User: The target is a DUF4265 domain-containing protein from Pseudoalteromonas.

Target sequence: MLACYFAPFIKALAIIINSRIKHKIRSPLDDHPSGYGGESLWADKISENTYQLKNIPIFAYGVNFDDVVLVKEDEEGVLQVIEKVESSNHHTIRVFFVDEQSGDSNFSRLKQFKGEGIGSEKWNDDLYALNVTPTRDYEEFIEVLNHQQDLGVIEYELAGEWSGGFDGSE

Starting minibinder: QENFFGSVVEESLTAVLGDTTYDFTLYRREEPSDSDPPKFFLVIRRRTPSSVSEVMVPLTPEEFELLKAMMRRARQ

Here is the predicted structure of the unmutated complex.
Amino acid sequence: MLACYFAPFIKALAIIINSRIKHKIRSPLDDHPSGYGGESLWADKISENTYQLKNIPIFAYGVNFDDVVLVKEDEEGVLQVIEKVESSNHHTIRVFFVDEQSGDSNFSRLKQFKGEGIGSEKWNDDLYALNVTPTRDYEEFIEVLNHQQDLGVIEYELAGEWSGGFDGSE
Amino acid sequence: QENFFGSVVEESLTAVLGDTTYDFTLYRREEPSDSDPPKFFLVIRRRTPSSVSEVMVPLTPEEFELLKAMMRRARQ
């Protein structure tokens, strides 16, 4: 046991972590093109069975940043997303950089064209998930992405609406 | 399927208490994000023979440096 080396660390943690914990929840990815069976997301607990998403989904369809979802704990203790119960009115878009890089990093290039009202999270050097906040003109932003696609810089994918049928109909 | 591919592991620490293992991993995100997790955060994983759970604690820069130093001392 490491209690004597561990005690100052645990004491500091107890002071720091009060009321700031995010919970890991899992959105199932049934027959997802990535081959993954699920995606883990961080969330705030809102009620006994509901959680609010606090990161941008990379793979899951139909759920967005700040959406409130119904969650059920499975037999292994994993918090499984069952359905969306409240929309945040954010949108999610996945951007794939497809050209050969020269000069600027893909992060820097993304920052230059995405502008205000767009959040981002990196999956890898070539794949970013974008969050379109309700204050950004969605159609205008799609035109920005179309321009970058026309230049051969990116391809992109809309995460879509939660339909239930997508998970079962693929 | 780790949500932290844009982050660097700064320190880690494992404690075993009976049949339960606690992993403490301190992260610094290299690129900014408008979502959680923040630039600095700690992930705590609790593992038993039958279950796994994880929580994340966002940190200020000052808290990050404190925990980093304390984790280093605890490992030695």

Every structure and binding outcome here is a computed prediction, and nothing has been measured.

Round 1 mutates the starting binder with D36→M, M56→R and V57→I. What happens?

Reply: It ranks far worse, with no reliable pose, so the start remains the template. In the binder's fourth strand, M56 lies against target K22 and W42, and V57 against target I17, while loop residue D36 only grazes target F65. Arginine beside a lysine could be repulsive, though the three mutations can't be separated.

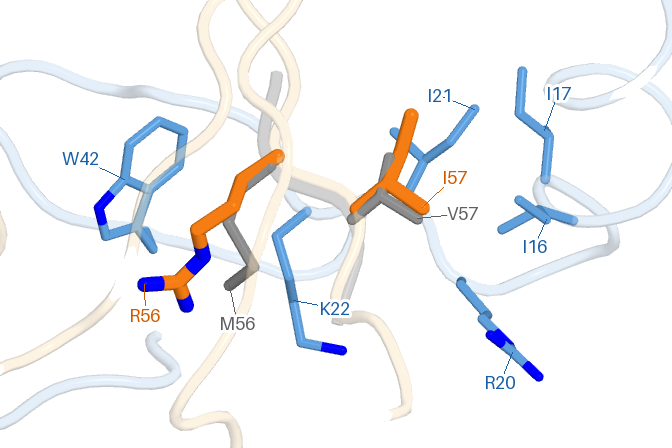
M56→R and V57→I near target I17, K22 and W42, with old side chains gray, new ones orange and target residues blue. The close-ups each come from a single predicted structure, whose polar contacts are dashed; the discussion ignores those that don't recur across predictions.

User: Round 2 tries F5→I, E31→K and M56→K.

Reply: Predicted affinity drops sharply, again without a dependable pose, and the template stays. In the binder's loops, F5 had rested on target W123 and E31 had formed a salt bridge with target K122. Both new lysines would put positive charge near target lysines, a plausible cause.

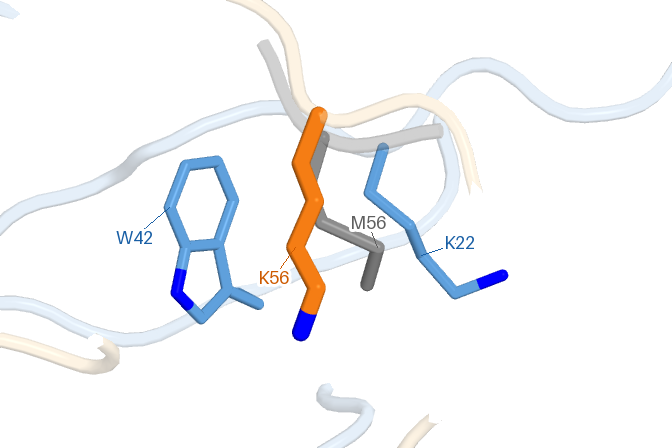
M56→K with target K22 and W42.

User: What about V43→E alone in round 3?

Reply: It ranks worse and is dropped. V43, in the binder's third strand, sits against target W42, and with glutamate the pose becomes uncertain. A charged group probably suits that aromatic surface poorly.

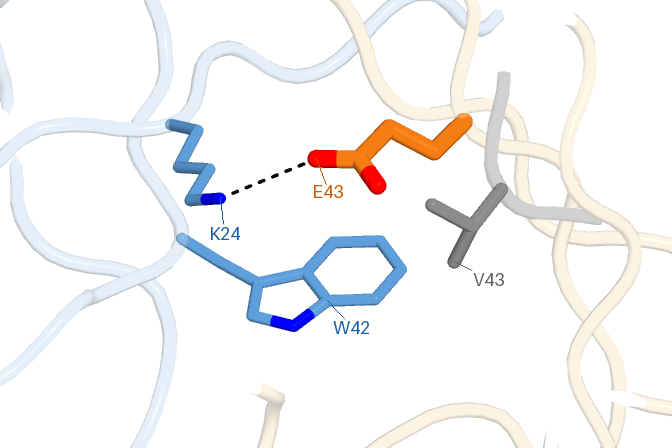
V43→E with target K24 and W42.

User: Round 4 combines L13→M, S33→T and L66→M.

Reply: The ranking is about level, so the template stands. Methionine in the first strand meets target F6 and F9 as leucine did, threonine keeps the loop's hydrogen bond to the backbone of target S120, and helix position 66 still just brushes target A12. Binder E54 loses touch with target W42, at no evident cost.

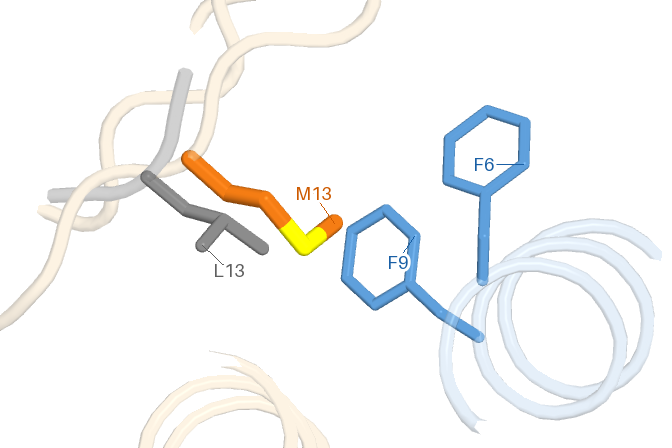
L13→M with target F6 and F9.

User: And L13→M by itself in round 5?

Reply: Predicted affinity is essentially unchanged, and it isn't kept. The contacts with target F6 and F9 persist, and binder N3 gains one with target W123. Either flexible hydrophobic side chain seems to serve at 13.

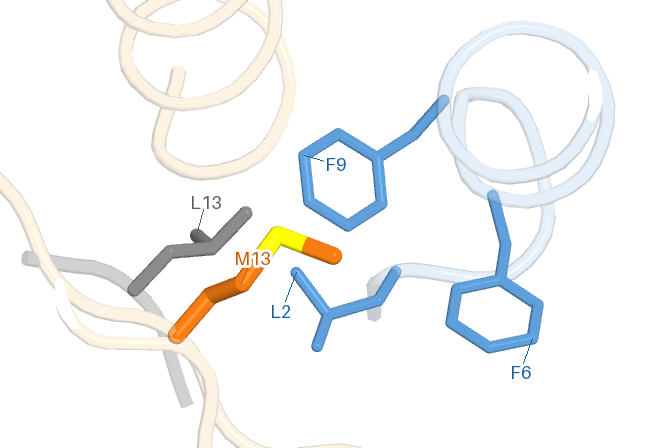
L13→M with target L2, F6 and F9.

User: Round 6 brings T14→F and S35→F.

Reply: It ranks about the same, leaving the template in place. Strand position 14 has no lasting target contact either way. Loop residue S35 hardly reached the target, whereas phenylalanine nestles against target I56, F65, G119 and N131. The contacts don't explain why this brings no gain.

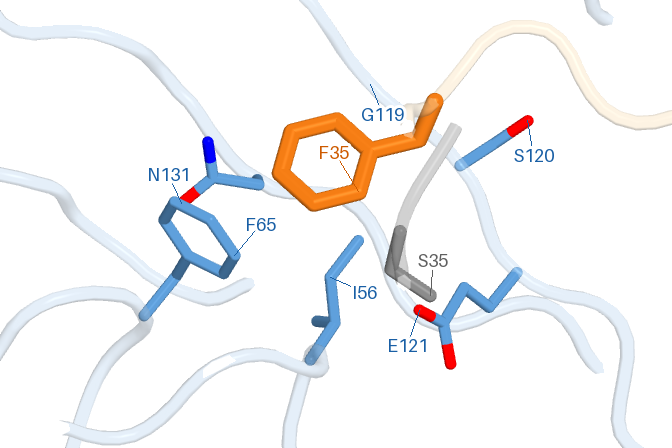
S35→F with target I56, F65, G119 and N131, the old binder overlaid on the new pose.

User: How do E31→K, V57→A and P58→E fare in round 7?

Reply: No real change in affinity is predicted, and none is carried forward. K31 gives up the salt bridge to target K122, and binder S33 loses its hydrogen bond. In the fourth strand, A57 still reaches target I17 and E58 keeps the backbone hydrogen bond to target R20. E31→K is tolerable here, which points suspicion in round 2 toward the other mutations.

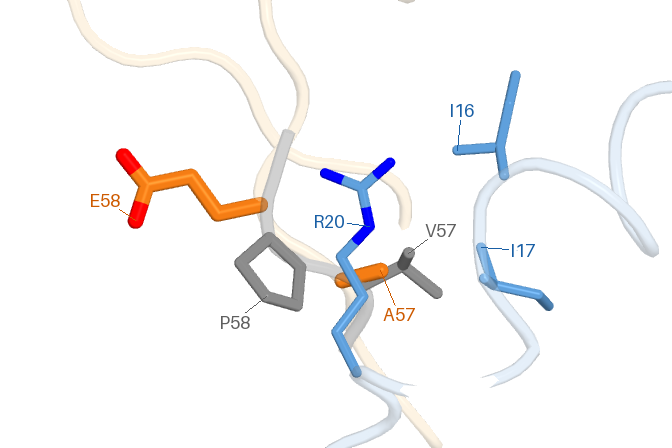
V57→A and P58→E with target I16, I17 and R20.

User: Round 8 pairs A15→V with P37→L.

Reply: Predicted affinity increases, and this becomes the template. Valine in the first strand keeps alanine's contact with target F6, and leucine reaches target E121 from a loop position that had no stable contact. Binder N3 gains target W123, while binder L13 loses target F6 and binder S33 its hydrogen bond. The added nonpolar bulk may help at either site.

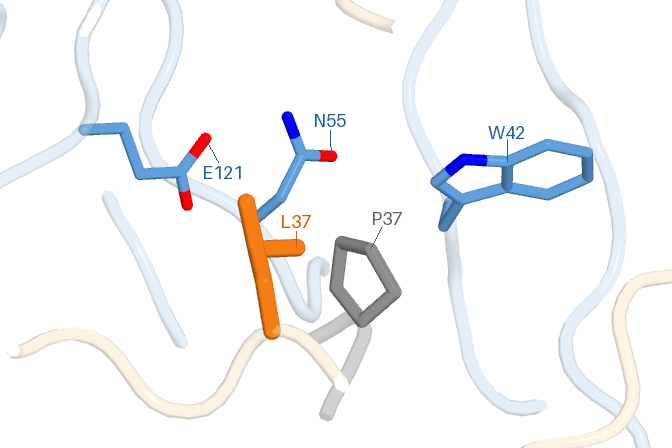
P37→L with target W42, N55 and E121.

User: Round 9 applies N3→D and L37→E to that template.

Reply: The pair is expected to reduce affinity and is discarded. D3 forms a salt bridge with target K24 but loses asparagine's hydrogen bond to the backbone of target K122 and its contact with target W123. Binder Q1 and E2 also lose their links to target S40 and K24, respectively. E37 sets a negative charge beside target E121, so repulsion and a disturbed N-terminus may both contribute.

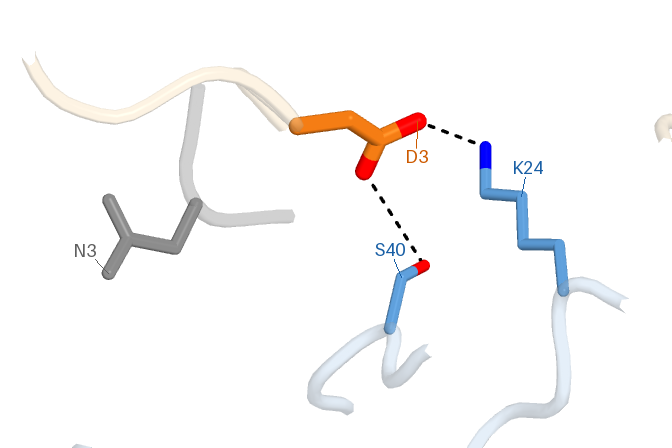
N3→D with target K24 and S40, the old binder overlaid on the new pose.

User: And L37→V in round 10?

Reply: It ranks about even, so leucine stays. Valine still touches target E121, while binder F5 picks up target N55 and binder L13 regains target F6. A smaller nonpolar residue appears sufficient at 37.

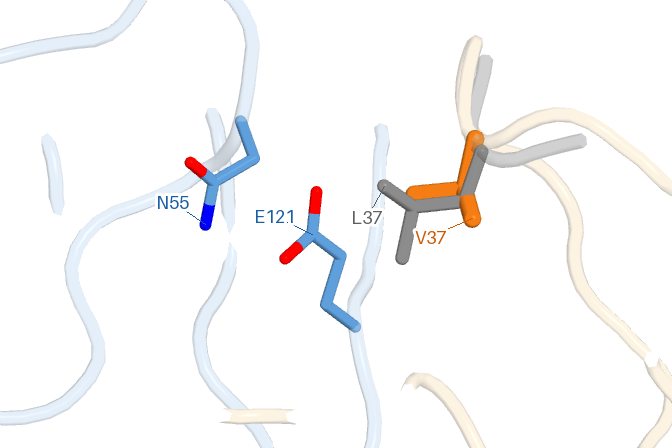
L37→V with target N55 and E121.

User: Round 11 tests D34→M and S51→K.

Reply: Predicted affinity holds steady, and the template is unchanged. Loop residue 34 trades a salt bridge with target K114 and hydrogen bonds with target S120 for contact with target I118 and G119. K51, in the fourth strand, leans on target E76 and G77, which serine only skimmed, and pairs with target E73. Gains and losses may cancel.

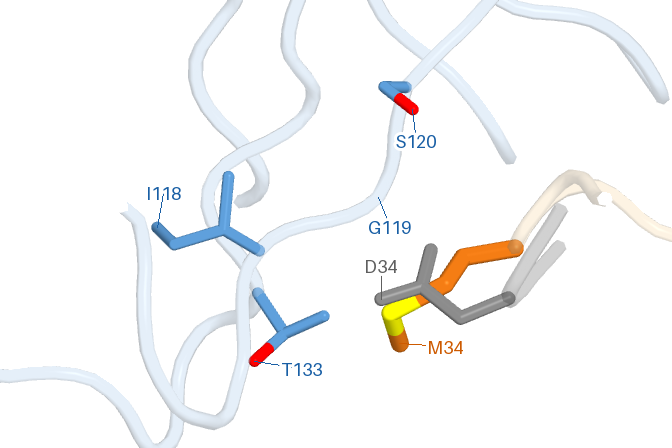
D34→M with target I118, G119 and S120, the old binder overlaid on the new pose.

User: What do Q1→M, F4→S and M56→F do in round 12?

Reply: The design ranks worse and is set aside. At the N-terminus, M1 keeps glutamine's contacts and adds target E39 and F59. F56 preserves the backbone pairing with target K22 and the contact with target W42. Serine at loop position 4, however, loses the phenylalanine's hold on target W42, the likeliest cause, though it isn't isolated.

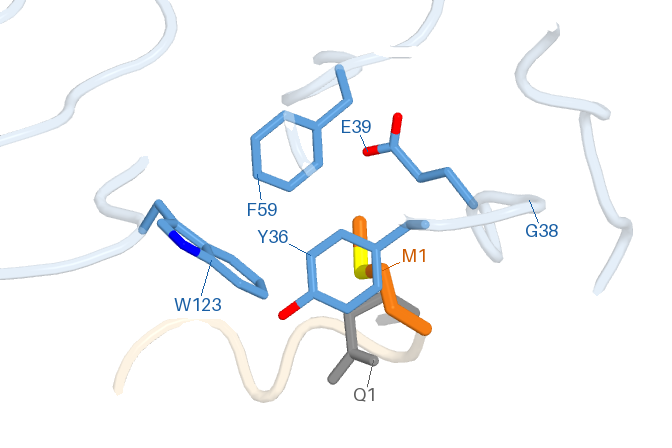
Q1→M with target Y36, E39, F59 and W123.

User: Round 13 introduces F4→Y, G6→N and V9→P.

Reply: Together they are expected to enhance affinity, giving a new template. Y4 keeps an aromatic ring against target W42, and N6 hydrogen-bonds to the backbone of target K122, where glycine had no steady partner. Position 9, at the first strand, stays off the interface. Binder E2, N3 and F5 gain contacts with target S40, W42 and N55, respectively, though binder L37 leaves target E121. The N-terminal loop seems better seated, but no single mutation can take the credit.

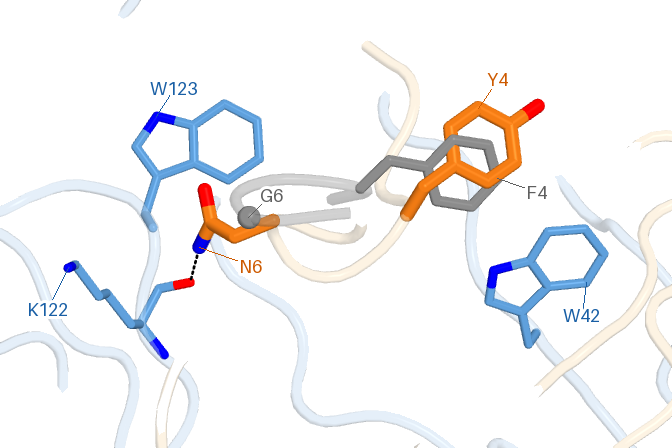
F4→Y and G6→N with target W42, K122 and W123.

User: Round 14 makes just P38→G.

Reply: It ranks better and takes over as the template. Neither residue at this loop position makes lasting contact with the target. Elsewhere, binder E31 settles against target K122 and binder V55 against target H23, while binder L37 leaves target N55. The effect is probably indirect, with glycine letting the loop adopt a shape that proline restricts.

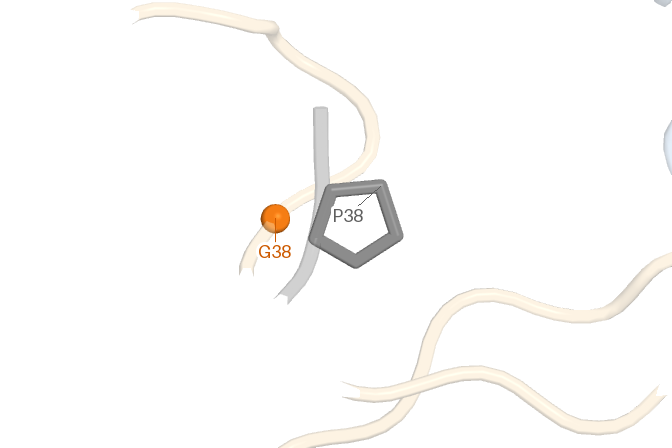
P38→G, with no target residue close enough to draw.

User: Next come N6→D, F24→Y and L66→W in round 15.

Reply: Predicted affinity decreases, so the template is retained. D6 swaps hydrogen bonds to the backbone of target K122 and W123 for a salt bridge with that lysine. Y24, in the second strand, still meets target F9 and L13, but brings a hydroxyl to a greasy patch. W66 extends from the helix onto target A12 and I16, while binder E54 and V55 lose target W42 and H23. Any of the three could be responsible.

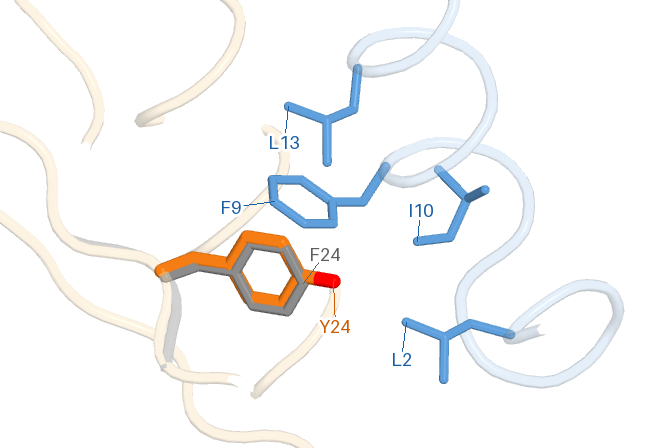
F24→Y with target F9, I10 and L13.

User: What about F5→E in round 16?

Reply: It ranks far worse and is not adopted. In the template, F5 fits against target W42, N55 and E121, and glutamate holds none of them. Binder N3 also loses target W42 and W123, and binder N6 its hydrogen bond to target K122. The ring apparently anchors this loop, and an acid near target E121 may add repulsion.

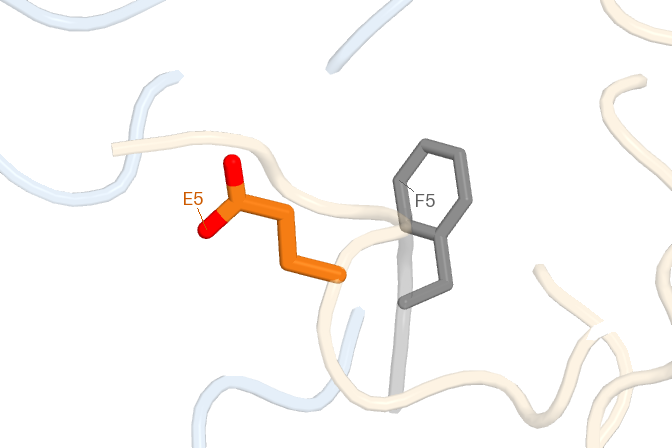
F5→E, with the old binder overlaid on the new pose and no target residue close enough to draw.

User: Round 17 combines N6→D with L67→F.

Reply: This is expected to reduce affinity, and the template stays. In the helix, F67 adds target A12 and L13 to leucine's contacts with target F9 and I16, but binder L13 loses target F9 and binder N3 loses target W123. D6 again exchanges its hydrogen bonds to the backbone for a salt bridge. Both designs carrying it rank worse, which suggests asparagine fits better, although N6→D is never tested alone.

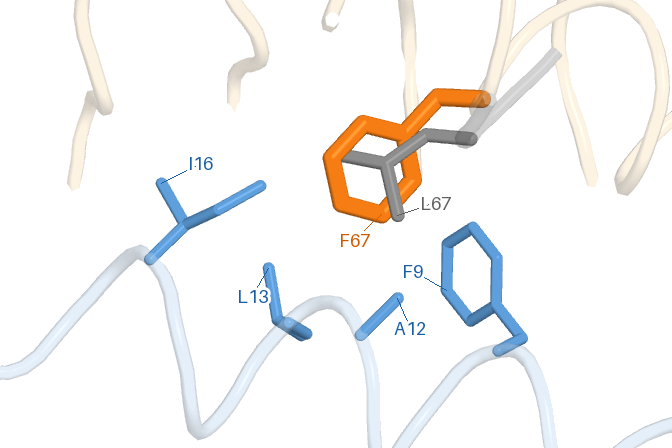
L67→F with target F9, A12, L13 and I16.

User: Round 18 tries E31→Y, P32→M and M56→R.

Reply: Predicted affinity falls steeply, no trustworthy pose emerges, and the mutations are dropped. They remove binder E31's salt bridge with target K122 and replace binder P32, which rests on target F107. Every design with a positive residue at 56 ranks far worse, so placing one beside target K22 is the common suspect, though always in company with other mutations.

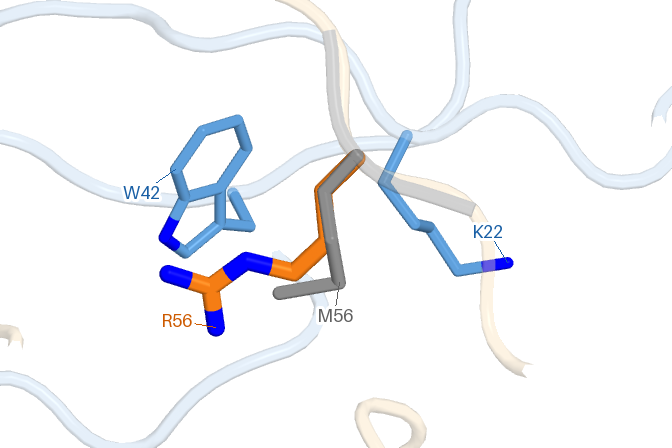
M56→R with target K22 and W42.

User: Which design is best overall, and what does this target want?

Reply: The template from round 14, carrying F4→Y, G6→N, V9→P, A15→V, P37→L and P38→G, ranks far better than the start and has a confidently predicted interface.

Final sequence: QENYFNSVPEESLTVVLGDTTYDFTLYRREEPSDSDLGKFFLVIRRRTPSSVSEVMVPLTPEEFELLKAMMRRARQ

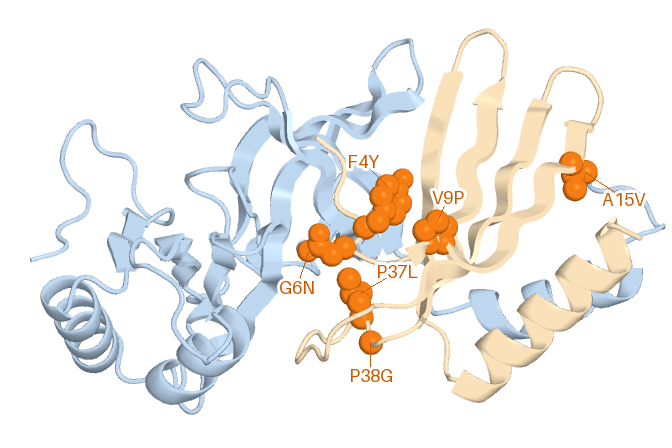
The final complex, with the target pale blue, the binder pale orange and side chains that differ from the start as orange spheres.

The predictions favor covering target W42 with aromatic rings at binder positions 4 and 5 and nonpolar side chains at 43 and 56. They also favor neutral asparagines at binder positions 3 and 6, beside target K122 and W123, along with a nonpolar residue at 37 and glycine at 38.

In the best model, binder E54 and M56 pair their backbones with target K24 and K22. Hydrophobic binder residues 13, 15, 24, 67, 70 and 71 cover the target patch around F6, F9, L13 and I16, where larger helix side chains bring no predicted benefit in the combinations tried. Binder acids at 2, 31, 34 and 63 meet target K24, K122, K114 and R20, though those at 31 and 34 appear replaceable.

The clearest mutations to avoid are glutamate at binder positions 5 and 43, each unfavorable on its own. Combined mutations also argue against positive charge at 56, serine at 4 and acids at 3, 6 or 37. Extra contacts or a new salt bridge do not by themselves ensure higher predicted affinity.